The binder covers a patch of an AsnC family protein from Pelagimonas varians where a helix, a loop and neighbouring strands present a mix of aromatic, aliphatic and acidic side chains. All structures and binding outcomes here are computed predictions, and none has been measured.

Target sequence: MTCLFVQIQCRPGTTYKVADEIALREFHSELYSTSGQYELLMKLYVPEDEDVGKYINAKLMDIDGIERTFTTLTFKAF

Starting nanobody (VHH): QVKLEESGGGSVQTGGSLRLTCAASGRTDRLNSMGWFRQAPGKEREFVSGILVRGKATGYADSVKGRFTISRDNAKNTVDLQMNSLKPEDTAIYYCAASFVFGPKLKEELVDYWGQGTQVTVSS

Modelled complex:
Amino acid sequence: MTCLFVQIQCRPGTTYKVADEIALREFHSELYSTSGQYELLMKLYVPEDEDVGKYINAKLMDIDGIERTFTTLTFKAF
Amino acid sequence: QVKLEESGGGSVQTGGSLRLTCAASGRTDRLNSMGWFRQAPGKEREFVSGILVRGKATGYADSVKGRFTISRDNAKNTVDLQMNSLKPEDTAIYYCAASFVFGPKLKEELVDYWGQGTQVTVSS
């Protein structure tokens, strides 16, 4: 499993609806409210042979309120 | 700071029901999830149930699914755990938990505030 962090930018007023929808889908490990240009930070694990971009898009594509995402791959913890 | 106060604990017979209530007060604006953990004698504290503070998502440990129901009362700023079909194995101290993280299935290490706990005892 590969650990990913996804920052999620939400349209104004939609952050809690987006968070609730993500929580209902139960594919994430952790979900945080954040400050700055993004409203949410999500941690999740993806199978190592999976196309990361396709996997994330498939999990999020139909959630209304998401404007953009930014995915950070991790390789190995120190 | 956030203060969590549990109520509703007590003793019941196997098959009985109890309703626990957790009231949150103080700076609750940053909380995103609340829920319940329990600790039986000689065991580690375990997740029971959780709910998003501003949403509908709920989570349950497998051992309580179908018997326990978590709910939120926005007017009272409380989170309730309805416990039905209670078994002796449910005997434990139940702790209200709150987190800045969006649960509903909370990891213990991500809990930011704990209540003092309330005893639930289920007799044969």

Residues are numbered sequentially along each chain, not by an antibody scheme. Every edit is to the binder, in its loops CDR1, CDR2 or CDR3, and each variant is built from and compared with the best design so far. The starting design cannot be placed reliably on the target, so its contacts are unknown.

What happens when R54S trades a long, positive CDR2 side chain for a small polar one?

Result: Predicted affinity falls, and R54 stays. The variant has no reliable placement either, so contacts cannot explain the drop.

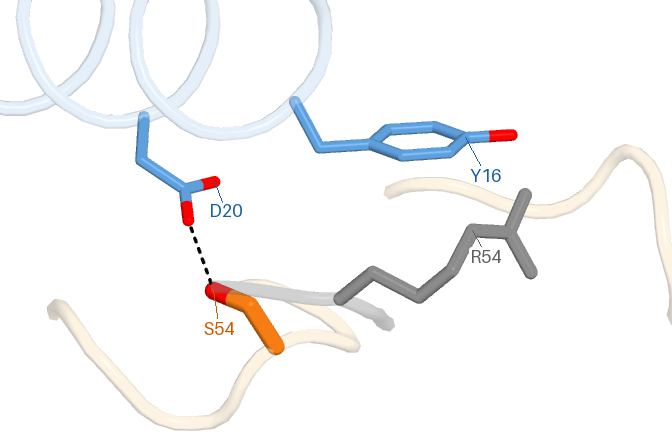
R54S is shown with target Y16 and D20, with the old side chain in gray, the new one in orange and target residues in blue. Dashes in these pictures mark polar contacts in a single prediction; the description keeps to bonds found in a majority of the models.

How does the design respond to G55H, which puts a ring on a CDR2 glycine?

Result: Computed binding goes down, and G55 is kept. The loop may need glycine's flexibility, but the placement is too uncertain to tell.

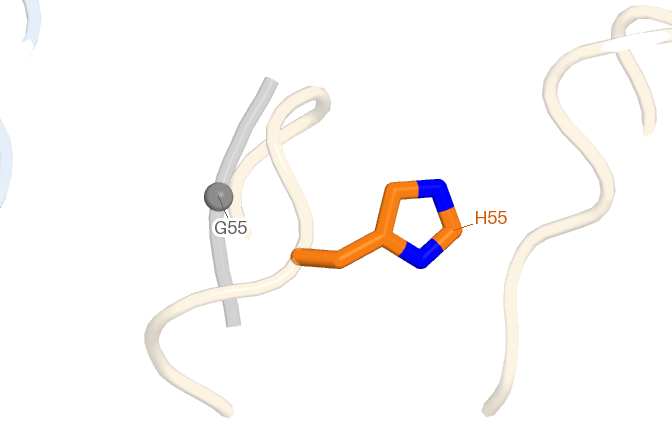
G55H is shown with the old binder laid onto the new pose and no target residue close enough to draw.

What does K107R do in CDR3, where it exchanges one positive side chain for another?

Result: Predicted affinity rises, making this the best design so far. The binder now takes a defined position, with R107 lying against target E30 and forming a salt bridge to it, despite the like charge of target K43 nearby. Arginine's flat, branched tip probably engages the carboxylate better than lysine's single amine.

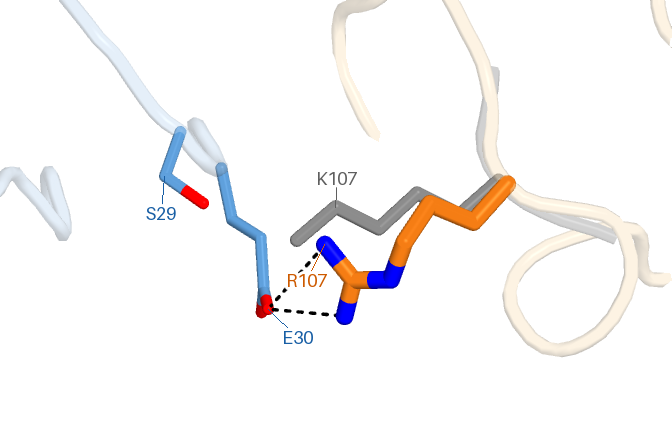
K107R is shown with target S29 and E30.

Binder L110 in CDR3 also rests against target E30. What follows from L110F?

Result: The variant is predicted to bind far worse and loses its defined position. A rigid aromatic ring may not fit where leucine does, and L110 stays.

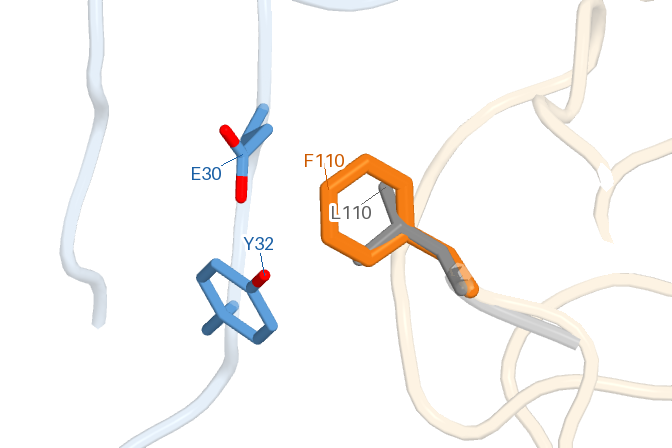
L110F is shown with target E30 and Y32.

The backbone of binder K56 in CDR2 hydrogen-bonds to target D20, and V101 in CDR3 leans on target Y32. How do K56H and V101K fare together?

Result: Computed binding goes down sharply, and both edits are dropped. No dependable contacts remain. Lysine may be too long and charged for the spot beside the tyrosine, but its effect cannot be separated from that of K56H.

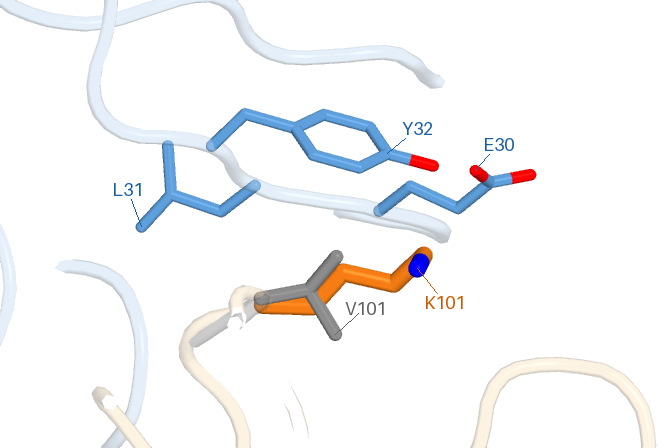
V101K is shown with target E30, L31 and Y32.

Binder P104 in CDR3 only grazes target A23. What comes of P104L?

Result: Predicted affinity is essentially unchanged, and the edit is not carried forward. Leucine settles against target A23 and L24, binder K105 meets target E26, and binder R107 hydrogen-bonds to the backbone of target S29. Meanwhile, binder A57 exchanges its packing against target A23 for D20, and binder G103 loses its backbone hydrogen bond to target H28. The gains and losses may cancel.

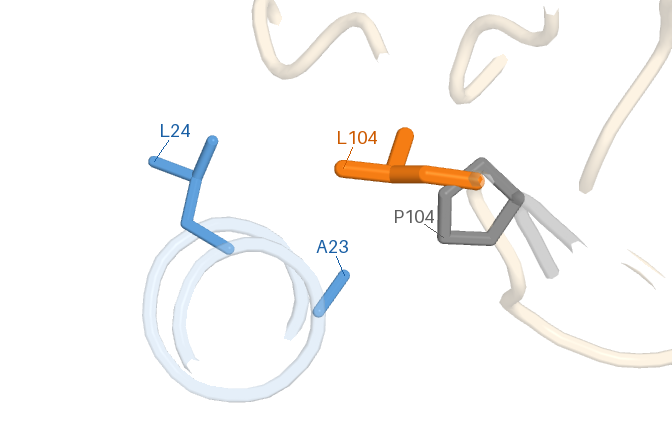
P104L is shown with target A23 and L24.

Binder L52 in CDR2 lies against D20 and A23 of the target helix, while binder V101 touches target Y32. What if L52D and V101K make both positions charged?

Result: Predicted affinity falls steeply, and neither edit is kept. The binder's placement becomes uncertain. An aspartate could be repelled by target D20, though V101K may be equally responsible.

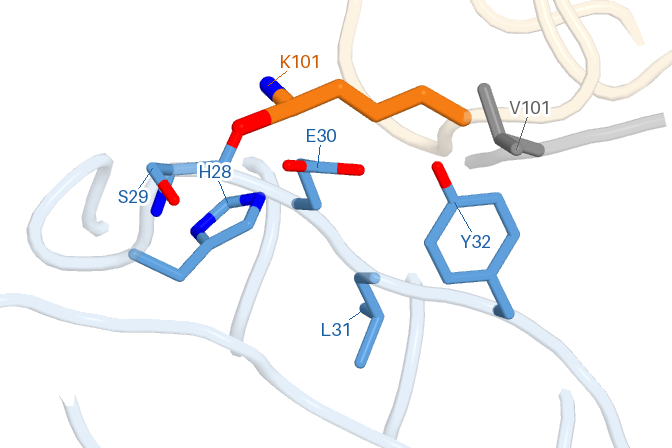
V101K is shown with target H28, S29, E30, L31 and Y32.

Binder T58 in CDR2 makes no consistent contact with the target. What is the effect of T58R?

Result: The variant is predicted to bind better, so T58R joins K107R in the best design so far. The arginine has no consistent partner either, and contacts do not explain the gain. Longer-range attraction to this acidic patch is one possibility.

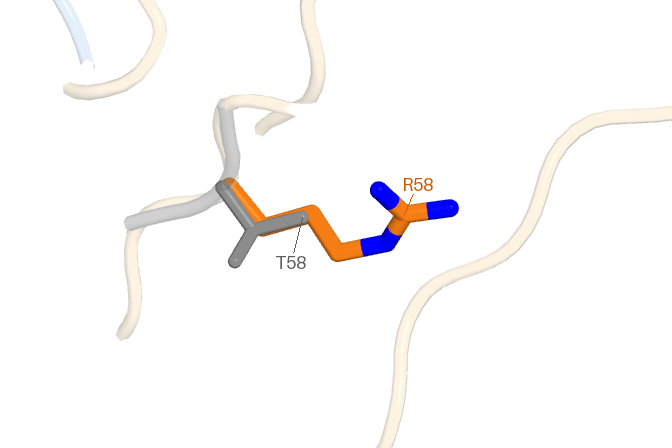
T58R is shown with no target residue close enough to draw.

In this design, binder L52 rests on target D20. What happens when L52A shortens it to a methyl group?

Result: Computed binding goes down by a wide margin, and L52 stays. The binder can no longer be placed with confidence. Since no charge is added, leucine's bulk itself probably matters, either against the target helix or in supporting CDR2.

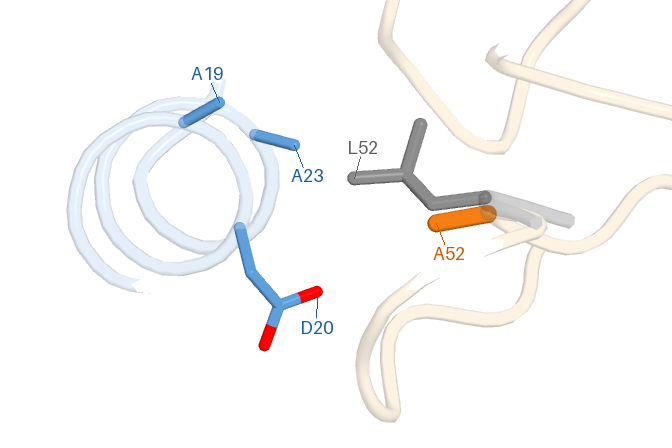
L52A is shown with target A19, D20 and A23.

Binder N32 in CDR1 brushes target Y16 and S33, and binder V101 sits against target Y32. What do N32A and V101Q do together?

Result: The pair is predicted to bind much worse and is set aside. Binder A32 has no lasting contact, while Q101 touches target E30 and Y32 and hydrogen-bonds to the backbone of target L31. Binder L52 and P104 gain packing against target A23, and binder K105 forms a salt bridge with target E26. However, binder F102 loses target L40, and binder G103 loses its hydrogen bond to target H28. A disturbed F102 might outweigh the new contacts, though neither edit can be singled out.

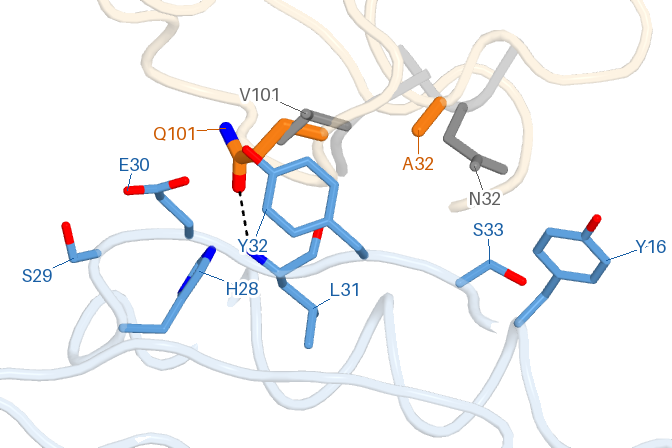
V101Q and N32A are shown with target residues including Y16, E30, L31, Y32 and S33.

With the same starting contacts, what if N32A is paired with V101P?

Result: Predicted affinity falls a long way, and both edits are discarded. The variant has no reliable placement. Proline restricts the backbone and could distort CDR3, but N32A is shared with the previous variant and might account for both drops.

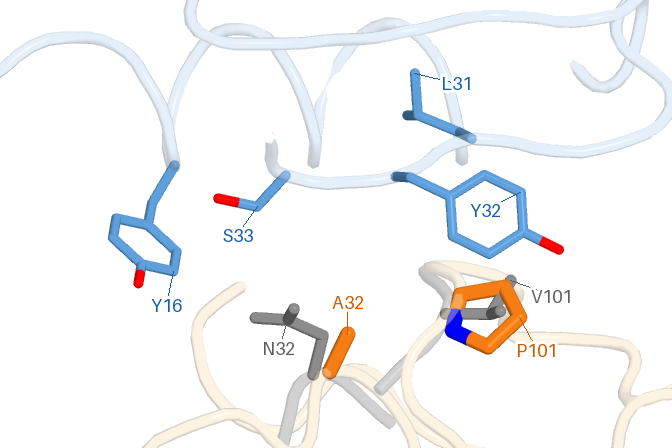
V101P and N32A are shown with target Y16, L31, Y32 and S33.

Binder A57 in CDR2 touches target A23 and L24, and its backbone hydrogen-bonds to target D20. Binder F102 in CDR3 nestles among target Y16, A19, L31, Y32, S33 and L40, while its backbone hydrogen-bonds to target H28 and the backbone of L31. How do A57F and F102T fare?

Result: Computed binding goes down heavily, and neither edit is retained. The defined position is lost. Threonine may underfill the target pocket, or the new ring at position 57 may crowd the helix.

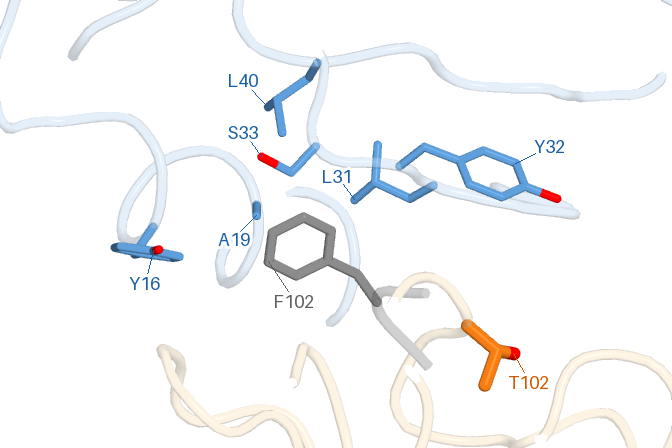
F102T is shown, with the variant laid onto the earlier design's pose, among target Y16, A19, L31, Y32, S33 and L40.

What follows when F102M changes that same pocket residue and L110I reshapes the leucine beside target E30?

Result: This variant is predicted to bind far worse and is dropped. Its placement is uncertain even though both positions stay hydrophobic, which suggests that shape matters at one or both.

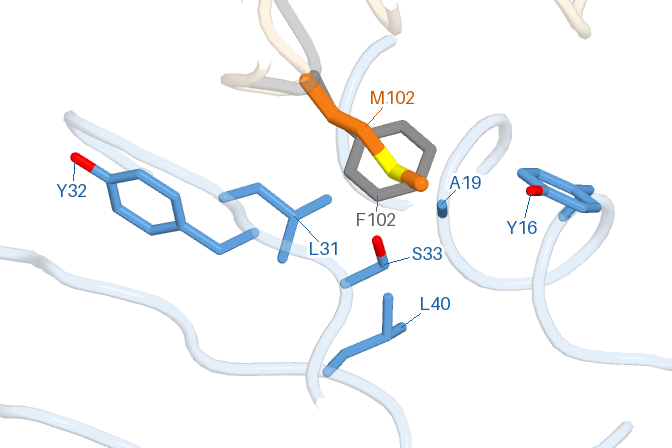
F102M is shown with target Y16, A19, L31, Y32, S33 and L40.

What does F102I do alone, replacing the ring in that pocket with a branched aliphatic side chain?

Result: Predicted affinity falls sharply, and F102 stays. No trustworthy contacts remain. Isoleucine probably cannot span the gap between target helix and strands as the ring does.

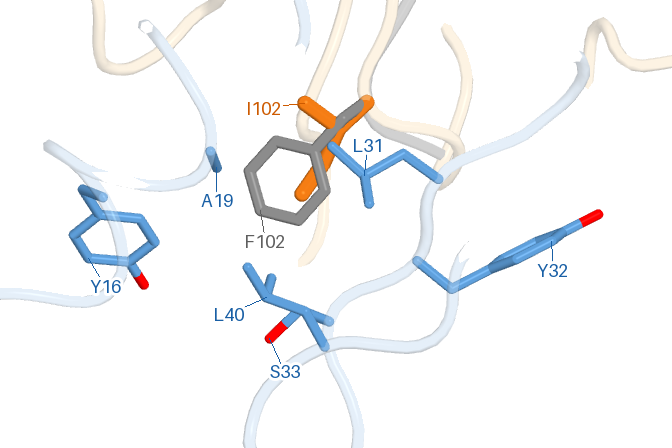
F102I is shown with target Y16, A19, L31, Y32, S33 and L40.

How does F102M fare alone, offering the same pocket a long, flexible side chain?

Result: Computed binding goes down steeply even without L110I, and the edit is rejected. The binder again lacks a settled position. Together, the replacements at 102 suggest that the pocket needs a broad, flat ring and that hydrophobicity alone is insufficient.

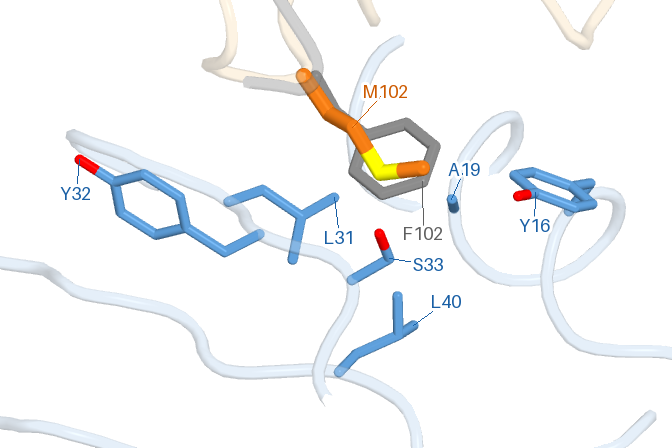
The single edit F102M is shown among target Y16, A19, L31, Y32, S33 and L40.

Binder V101 leans on target Y32, and binder P104 skims target A23. What comes of V101T with P104V?

Result: Predicted affinity rises, and both edits enter the best design so far. T101 still meets target Y32, and V104 still only skims target A23. Elsewhere, binder L52 gains packing against target A23, binder K105 forms a salt bridge with target E26, and binder R107 hydrogen-bonds to the backbone of target S29, while binder G103 loses its bond to target H28.

Several of these shifts also accompany N32A with V101Q, but here binder F102 keeps its contact with target L40. Threonine's valine-like shape may preserve the ring's seating while removing proline lets the loop adjust. Neither edit is tested alone, so the gain belongs to the pair.

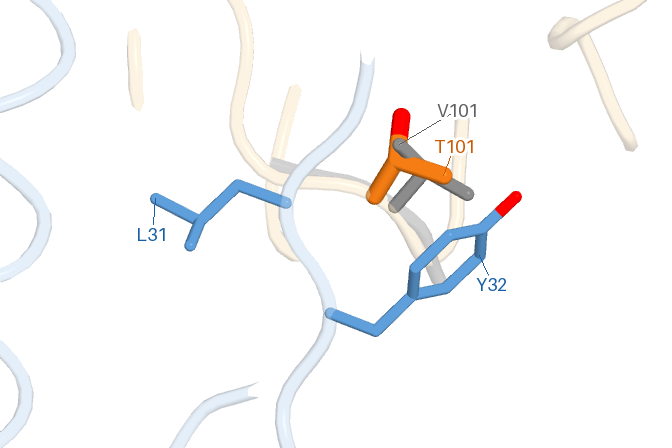
V101T is shown with target L31 and Y32.

The best design overall carries T58R, V101T, P104V and K107R. It is predicted to bind far better than the start, with moderate confidence in the modelled interface.

Final sequence: QVKLEESGGGSVQTGGSLRLTCAASGRTDRLNSMGWFRQAPGKEREFVSGILVRGKARGYADSVKGRFTISRDNAKNTVDLQMNSLKPEDTAIYYCAASFTFGVKLREELVDYWGQGTQVTVSS

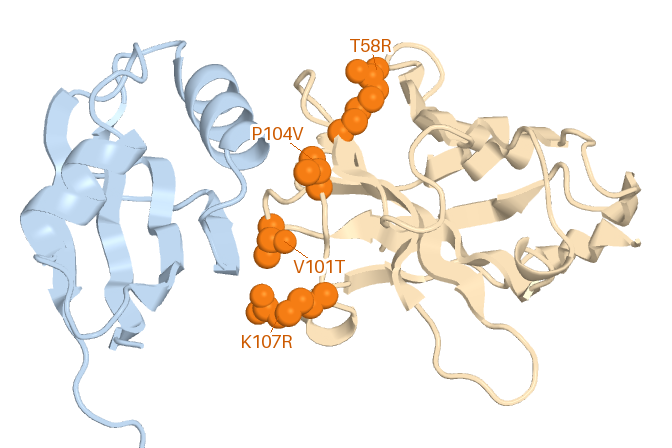
The whole final complex is shown with the target in pale blue, the binder in pale orange and the side chains that differ from the start as orange spheres.

Against this target, the predictions favor a CDR3 built around phenylalanine at 102, with its ring among target Y16, A19, L31, Y32, S33 and L40 and its backbone paired with that of L31. They favor a compact, branched residue at 101 against target Y32, best seen as threonine together with valine at 104. Positive side chains meet the target's acids, with lysine at 105 for E26 and arginine at 107 for E30, and leucine at 110 also rests on E30.

In CDR2, the predictions favor leucine at 52 against target D20 and A23, arginine at 54 packing against and hydrogen-bonding to target Y16, and glycine at 55. The backbone at binder 56 and 57 holds target D20, and arginine at 58 is favored without a steady contact. The predictions argue against replacing the ring at 102, shrinking 52 or putting a ring at 110. They also caution against aspartate at 52, alanine at 32, and lysine, glutamine or proline at 101, although that evidence comes only from paired edits.